Client: My target is AlpA, a putative DNA-binding transcriptional regulator from Actinomycetes, or possibly one domain of it: MPRSTMVKRPVVAKAVHDGPEEFLTLAEFCKALKISRQTFYDWRQKGTAPTCHVLPNRQIRIALADYKTWLNERKDVA

My starting binder is this 122-residue nanobody: EVQLVESGGGLVQPGGSLTLSCAASGFTVSDYLTAWYRQAPGKKRELVAGITPLGFRIYMDSVKGRFTISRDNAKNSVYLQMNSLRAEDTAVYYCARIVVSRSGGYRLSFSWGQGTLVTVSS

The predicted pose of the binder on its target:
């Protein structure tokens, strides 16, 4: 099927748009929380860091979905 | 002393708009993770939106597309523009600075403002 004739397929704005999934770099995550990269690695080892993705070049990315969930679950009402 | 003072809450009709302001003192807003949370009656305080030092913005799905967080570094202030308001947006809105506690467990530590009430009702 030629794709030009398939344009009729509705694209629901945000639901079906494959917009780029936004990620924080490890550097941005650490800067925002005033922690070292070593502190982040310690958190990963303990299972208390947000879920992250390890890229083929071993760089770490944190999906915004996981970051905001992590923030919302770790409230300290002080 | 760290202080956050929220303002701009009020009574608004469904579909209406409000701008919340958070004036900060004792710290520089662009150096910290700052956020808006809200608490409806009988519910737990929940994240609404956040902004990182480099300007990266975070929104919970319930408000994405309707609310916009921003800051003005010259006024040391954080804002929440709320559009297309709904009854379920009724809550006390709190501004917060978020840092990591150095106590065991590496918990998040929040400095909260007093809150500003937003009521969405016809």
């Amino acid at each position: 099927m030629p794709r030009s004739t398939m344009v009729k397929r509705p694209v629901v704005a945000k639901a079906v748009h494959d917009g780029p999934e936004e990620f924080l770099t490890l550097a941005e995550f650490c800067k925002a929380l005033k922690i070292s990269r070593q502190t982040f690695y310690d958190w990963r080892q303990k299972g208390t860091a947000p879920t992250c993705h390890v890229l083929p070049n071993r760089q770490i990315r944190i999906a915004l979905a996981d970051y905001k969930t992590w923030l919302n679950e770790r409230k300290d009402v002080a | 002393e760290v202080q956050l003072v929220e303002s701009g809450g009020g009574l608004v009709q469904p579909g209406g708009s409000l701008t919340l302001s958070c004036a900060a003192s004792g710290f520089t807003v662009s150096d910290y993770l700052t956020a808006w949370y809200r608490q409806a009656p009988g519910k737990k305080r929940e994240l609404v939106a956040g902004i990182t030092p480099l300007g990266f913005r975070i929104y919970m799905d319930s408000v994405k597309g309707r609310f916009t967080i921003s800051r003005d570094n010259a006024k040391n202030s954080v804002y929440l523009q709320m559009n297309s308001l709904r009854a379920e947006d009724t809550a006390v809105y709190y501004c917060a600075r978020i840092v990591v506690s150095r106590s065991g467990g590496y918990r998040l530590s929040f400095s909260w403002g007093q809150g500003t009430l937003v009521t969405v009702s016809s």

Where do they meet?

Consultant: At a largely helical site, where target L33, W43, Y67, W70 and L71 offer nonpolar surface among charged residues such as E28, K34, K68 and K75. The nanobody uses all three CDR loops and part of its framework. Numbering is sequential along each chain, with no antibody scheme. Every structure and binding outcome here is computed, and none is measured.

Client: Binder S109, in CDR3, grazes target D76. How does S109E affect the thermodynamic favourability of binding?

Consultant: It is predicted to be about the same, so the starting design remains our reference, the best so far. E109 finds no steady partner, and binder T52 loses its hydrogen bond to target E28, apparently at little cost.

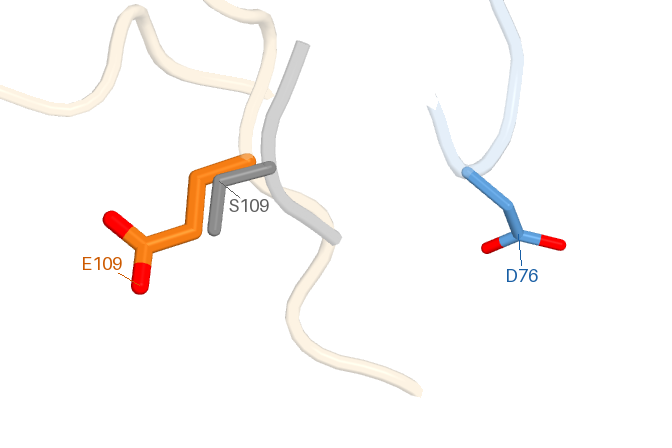
S109E beside target D76, with the old side chain gray, the new one orange and the target residue blue. Each close-up shows one of several predicted models, with close polar atoms joined by dashes; the text counts only contacts that most of the models share.

Client: In CDR2, L54 rests against target E28 and K31. Is binding preserved, improved or reduced following L54P?

Consultant: Preserved, in the prediction, and the reference stays. Proline gives up those contacts, and two others disappear. New hydrogen bonds, from binder Y106 to target W43 and binder W112 to target D76, may compensate.

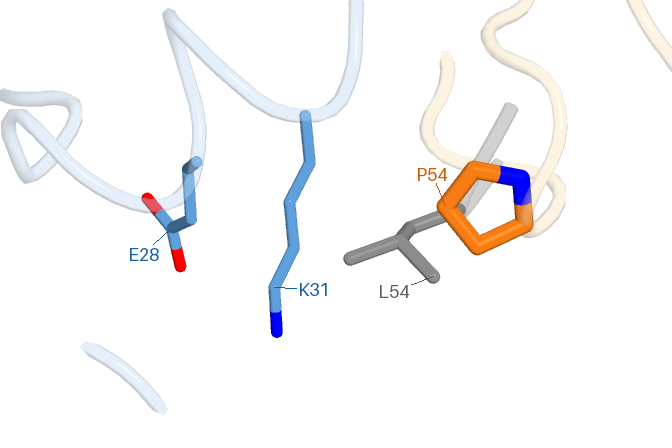
L54P with target E28 and K31.

Client: In CDR3, I98 brushes target A32, while L108 lies against target W70 and R74. Does I98L/L108Q sacrifice binding strength?

Consultant: Yes, predicted strength is sacrificed. The variant cannot be placed reliably, so its contacts are unknown. Polar glutamine may suit the tryptophan surface poorly, but either mutation could be responsible.

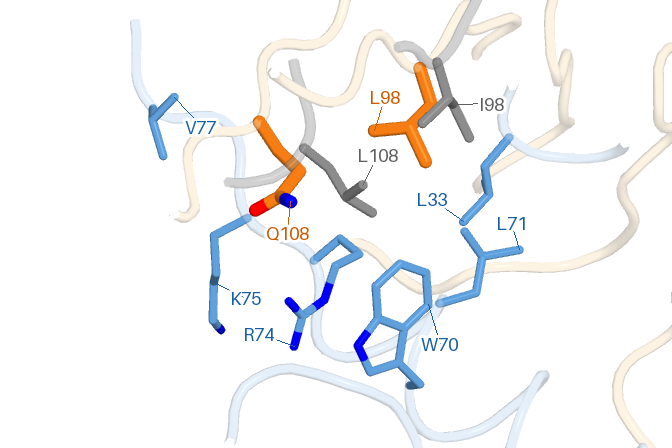
I98L/L108Q with target L33, W70, L71, R74, K75 and V77.

Client: CDR2's I58 touches target Y67 and K68. Imagine a variant differing only by I58F. How would its affinity compare?

Consultant: Its predicted affinity is higher, and it becomes the reference. F58 keeps both contacts and adds target L64 and L71. The larger aromatic ring probably covers this nonpolar helical patch more fully.

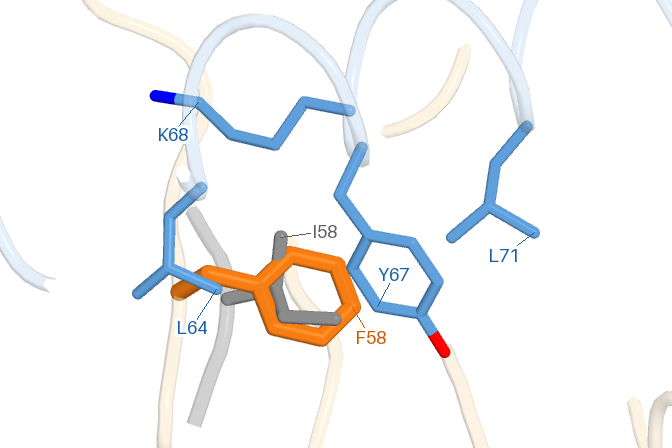
I58F with target L64, Y67, K68 and L71.

Client: CDR1's D31 makes a backbone hydrogen bond with target K34. CDR3's F110 lies along target R74, K75 and D76, with a backbone hydrogen bond to the last. What does D31W/F110D do to the favourability of binding?

Consultant: It goes down in the model, with no dependable binding geometry. Aspartate may be a poor substitute for a ring lying along long side chains, though the bulky new tryptophan could also interfere.

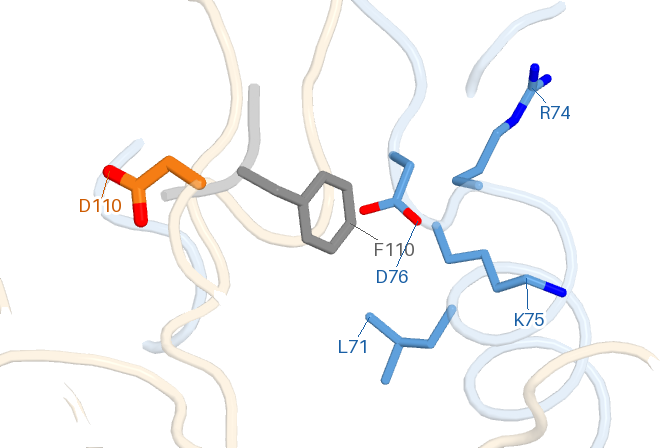
F110D with target L71, R74, K75 and D76.

Client: CDR2's R57 only skims target E22. Does R57K preserve, improve or reduce binding?

Consultant: Binding is predicted to be preserved, and the reference keeps arginine. Lysine retains the charge but has no steady contact, suggesting that the original touch matters little.

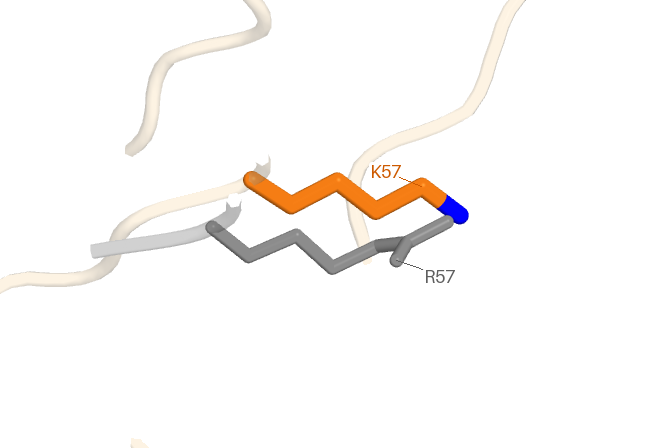
R57K, with no target residue close enough to draw.

Client: Binder F58 covers target L64, Y67, K68 and L71, and CDR3's R102 hydrogen-bonds to the backbone of target K34. Does F58I/R102F cost binding strength?

Consultant: Yes, computed strength falls, and the placement becomes uncertain. Restoring isoleucine presumably surrenders the ring's gain, while phenylalanine cannot make arginine's side-chain hydrogen bond. Their shares cannot be separated.

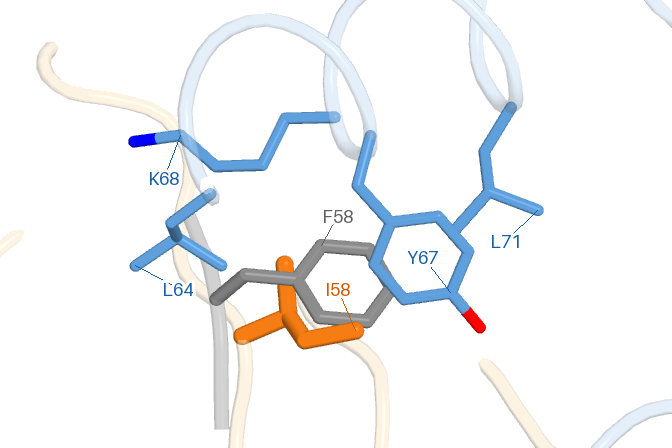
F58I with target L64, Y67, K68 and L71.

Client: CDR3's Y106 leans on target W43. If Y106L were the only difference, how would affinity compare?

Consultant: Expected affinity is comparable, so the reference stands. Leucine still touches target W43, suggesting that this contact needs nonpolar surface more than an aromatic ring.

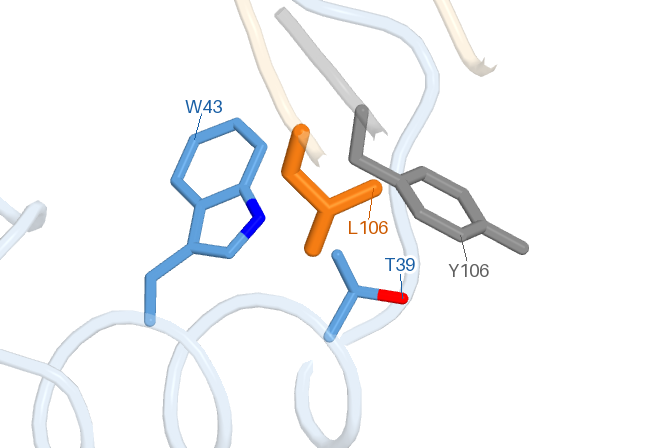
Y106L with target T39 and W43.

Client: Take binder F58 again, on target L64, Y67, K68 and L71. How does F58D affect the favourability of binding?

Consultant: It is predicted to drop, and no trustworthy arrangement emerges. Although target K68 offers an opposite charge, aspartate probably loses the ring's packing and is costly to bury among nonpolar neighbours.

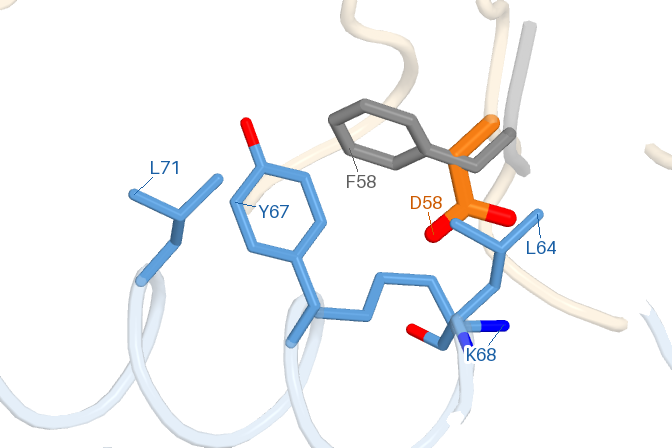
F58D with target L64, Y67, K68 and L71.

Client: With F58 on that same patch and binder L108 against target L33, W70 and R74, is binding preserved, improved or reduced by F58G/L108V?

Consultant: Greatly reduced, by prediction, leaving no reliable contacts to inspect. Glycine removes one side chain and valine shortens the other, plausibly weakening two hydrophobic patches at once.

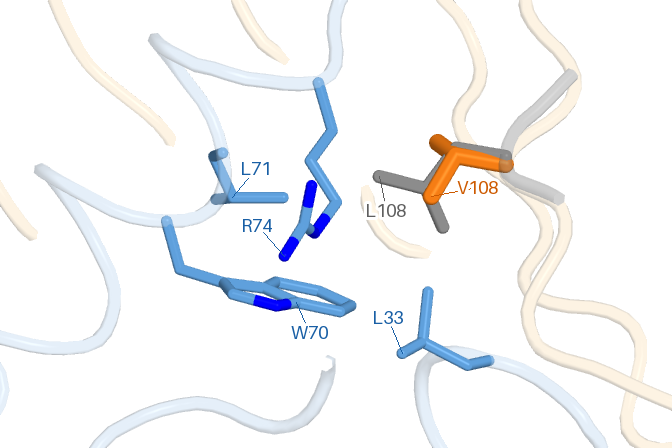
L108V, with the variant laid onto the earlier design's pose, beside target L33, W70, L71 and R74.

Client: In the current reference, CDR2's F56 just grazes target E28. Does F56I sacrifice strength?

Consultant: No, predicted strength improves, and F56I joins I58F in the reference. I56 settles against target H17, L24 and E28, so the smaller, branched shape seems to fit better. The gain comes even though binder M60 loses contact with target K68, and binder K64 brings a like charge near that lysine.

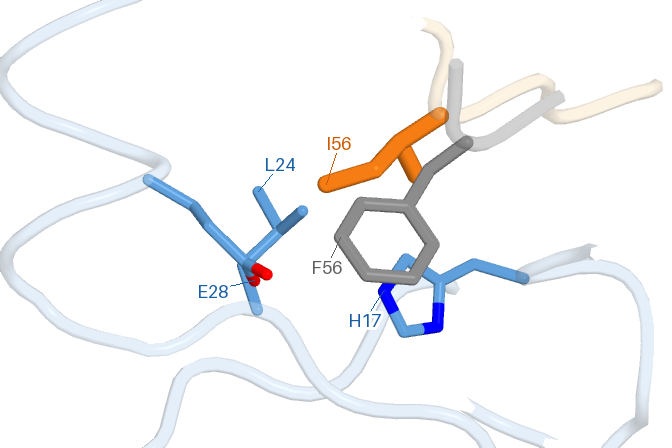
F56I with target H17, L24 and E28.

Client: Binder L54 touches target E28 and K31, while binder S109 now has no steady partner. How would a variant with L54P/S109A compare?

Consultant: Its modelled affinity is lower. Neither new residue holds a contact. Binder M60 regains target K68, but binder Y37, T52 and F110 lose interactions with target L71, A32 and R74, respectively. L54P alone is tolerated in the starting design, so the cause could be alanine, the pairing, or proline in the altered CDR2.

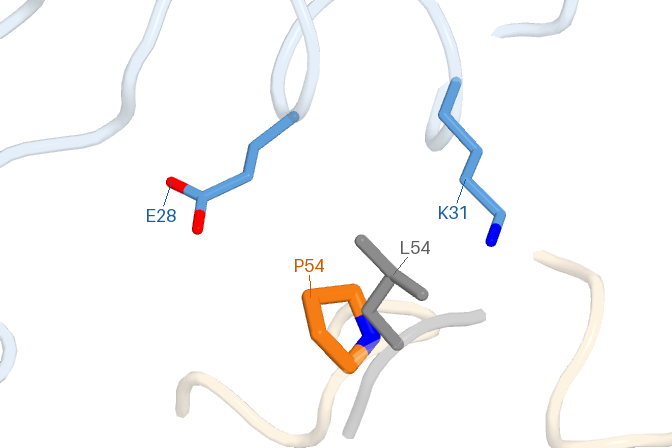
L54P with target E28 and K31.

Client: In CDR1, Y32 rests on target K34, and binder T34 has no stable target contact. How does favourability respond to Y32N/T34M?

Consultant: It goes up in the prediction, and both mutations enter the reference. N32 only brushes target K34, M34 has no steady partner, and binder L33 loses its packing against target L71. These contacts do not explain the gain, and neither mutation can take sole credit.

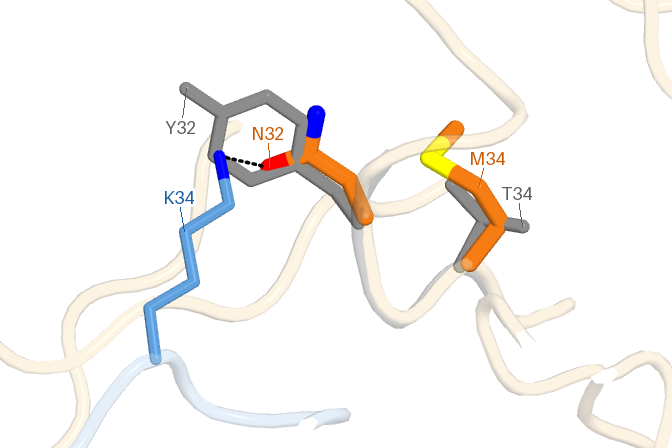
Y32N/T34M with target K34.

Client: Binder L33, in CDR1, lightly touches target A32, L33, Y67 and L71. CDR3's V100 sits against target L33, I35 and W43. Does L33Y/V100I preserve, improve or reduce binding?

Consultant: Predicted binding is sharply reduced, with no convincing placement. Both side chains grow, so crowding at either position is plausible.

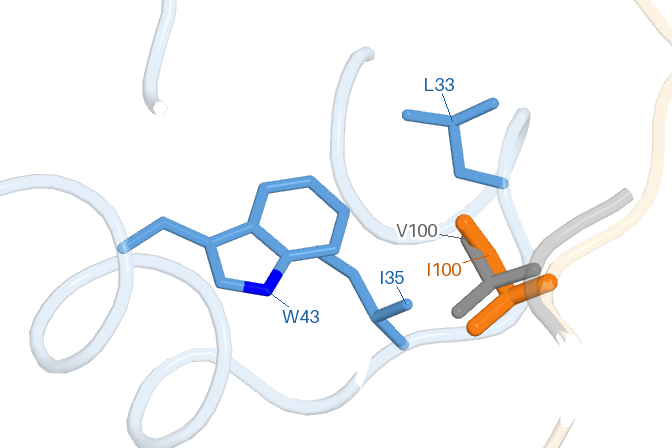
V100I with target L33, I35 and W43.

Client: CDR3's S101 has no lasting target contact. Does S101D give up any strength?

Consultant: No, computed strength is about the same, and the reference is unchanged. Aspartate also finds no partner, which may be why its charge is tolerated. Binder F58 regains a contact with target L64 that the current reference lacks, without evident benefit.

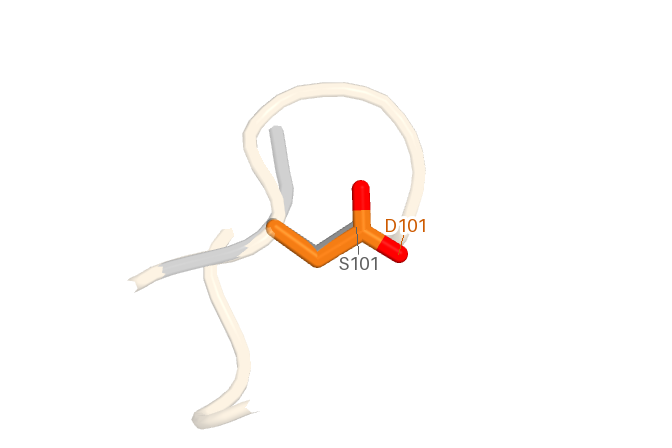
S101D, with no target residue close enough to draw.

Client: Binder D31 now only brushes target K34. Imagine D31T alone. How would affinity compare?

Consultant: Predicted affinity is roughly unchanged, so D31 stays. T31 makes a backbone hydrogen bond with target K34, and binder F58 again picks up target L64. Extra contacts evidently need not bring a net gain.

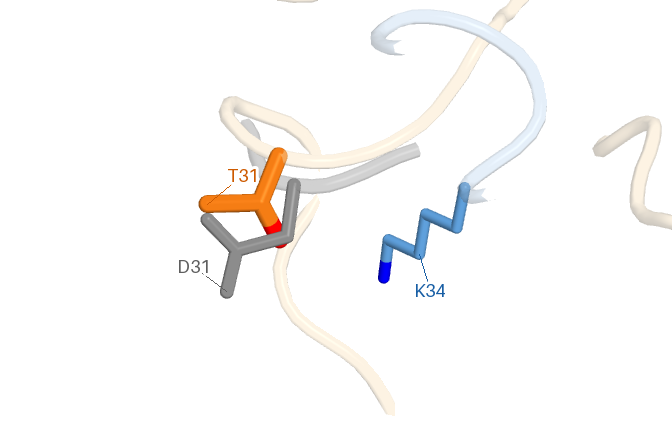
D31T with target K34.

Client: Which design is best overall?

Consultant: The one carrying Y32N/T34M/F56I/I58F. It is predicted to bind far better than the start, with moderate confidence in its interface: EVQLVESGGGLVQPGGSLTLSCAASGFTVSDNLMAWYRQAPGKKRELVAGITPLGIRFYMDSVKGRFTISRDNAKNSVYLQMNSLRAEDTAVYYCARIVVSRSGGYRLSFSWGQGTLVTVSS

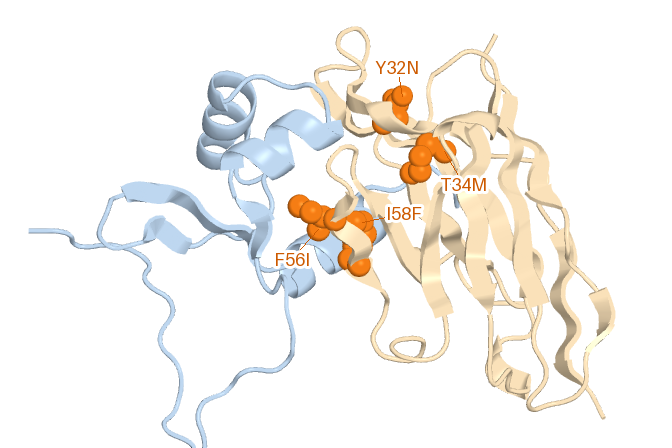
The final complex, with the target pale blue, the binder pale orange and the side chains of Y32N/T34M/F56I/I58F as orange spheres.

Client: What does this target want from a binder?

Consultant: The predictions favour well-fitted hydrophobic side chains in CDR2: phenylalanine at 58 against target Y67, K68 and L71, and isoleucine at 56 against target L24 and E28. They also favour binder N32 and M34 together, for unclear reasons.

In CDR3, they favour keeping V100 on target L33, I35 and W43, L108 on target W70 and R74, and F110 along target R74 and K75, although that evidence comes from paired mutations. Binder position 106 accepts tyrosine or leucine. Framework Y37, R45 and L47 add packing and hydrogen bonds, and D61 forms a salt bridge with target K68, but no variant tests them.

The predictions argue against aspartate at binder 58 and, less directly, against glycine there, smaller or polar residues at 108 and 110, and enlarging 33 and 100 together. Polar swaps at the binder's fringe, at 31, 57, 101 and 109, offer little.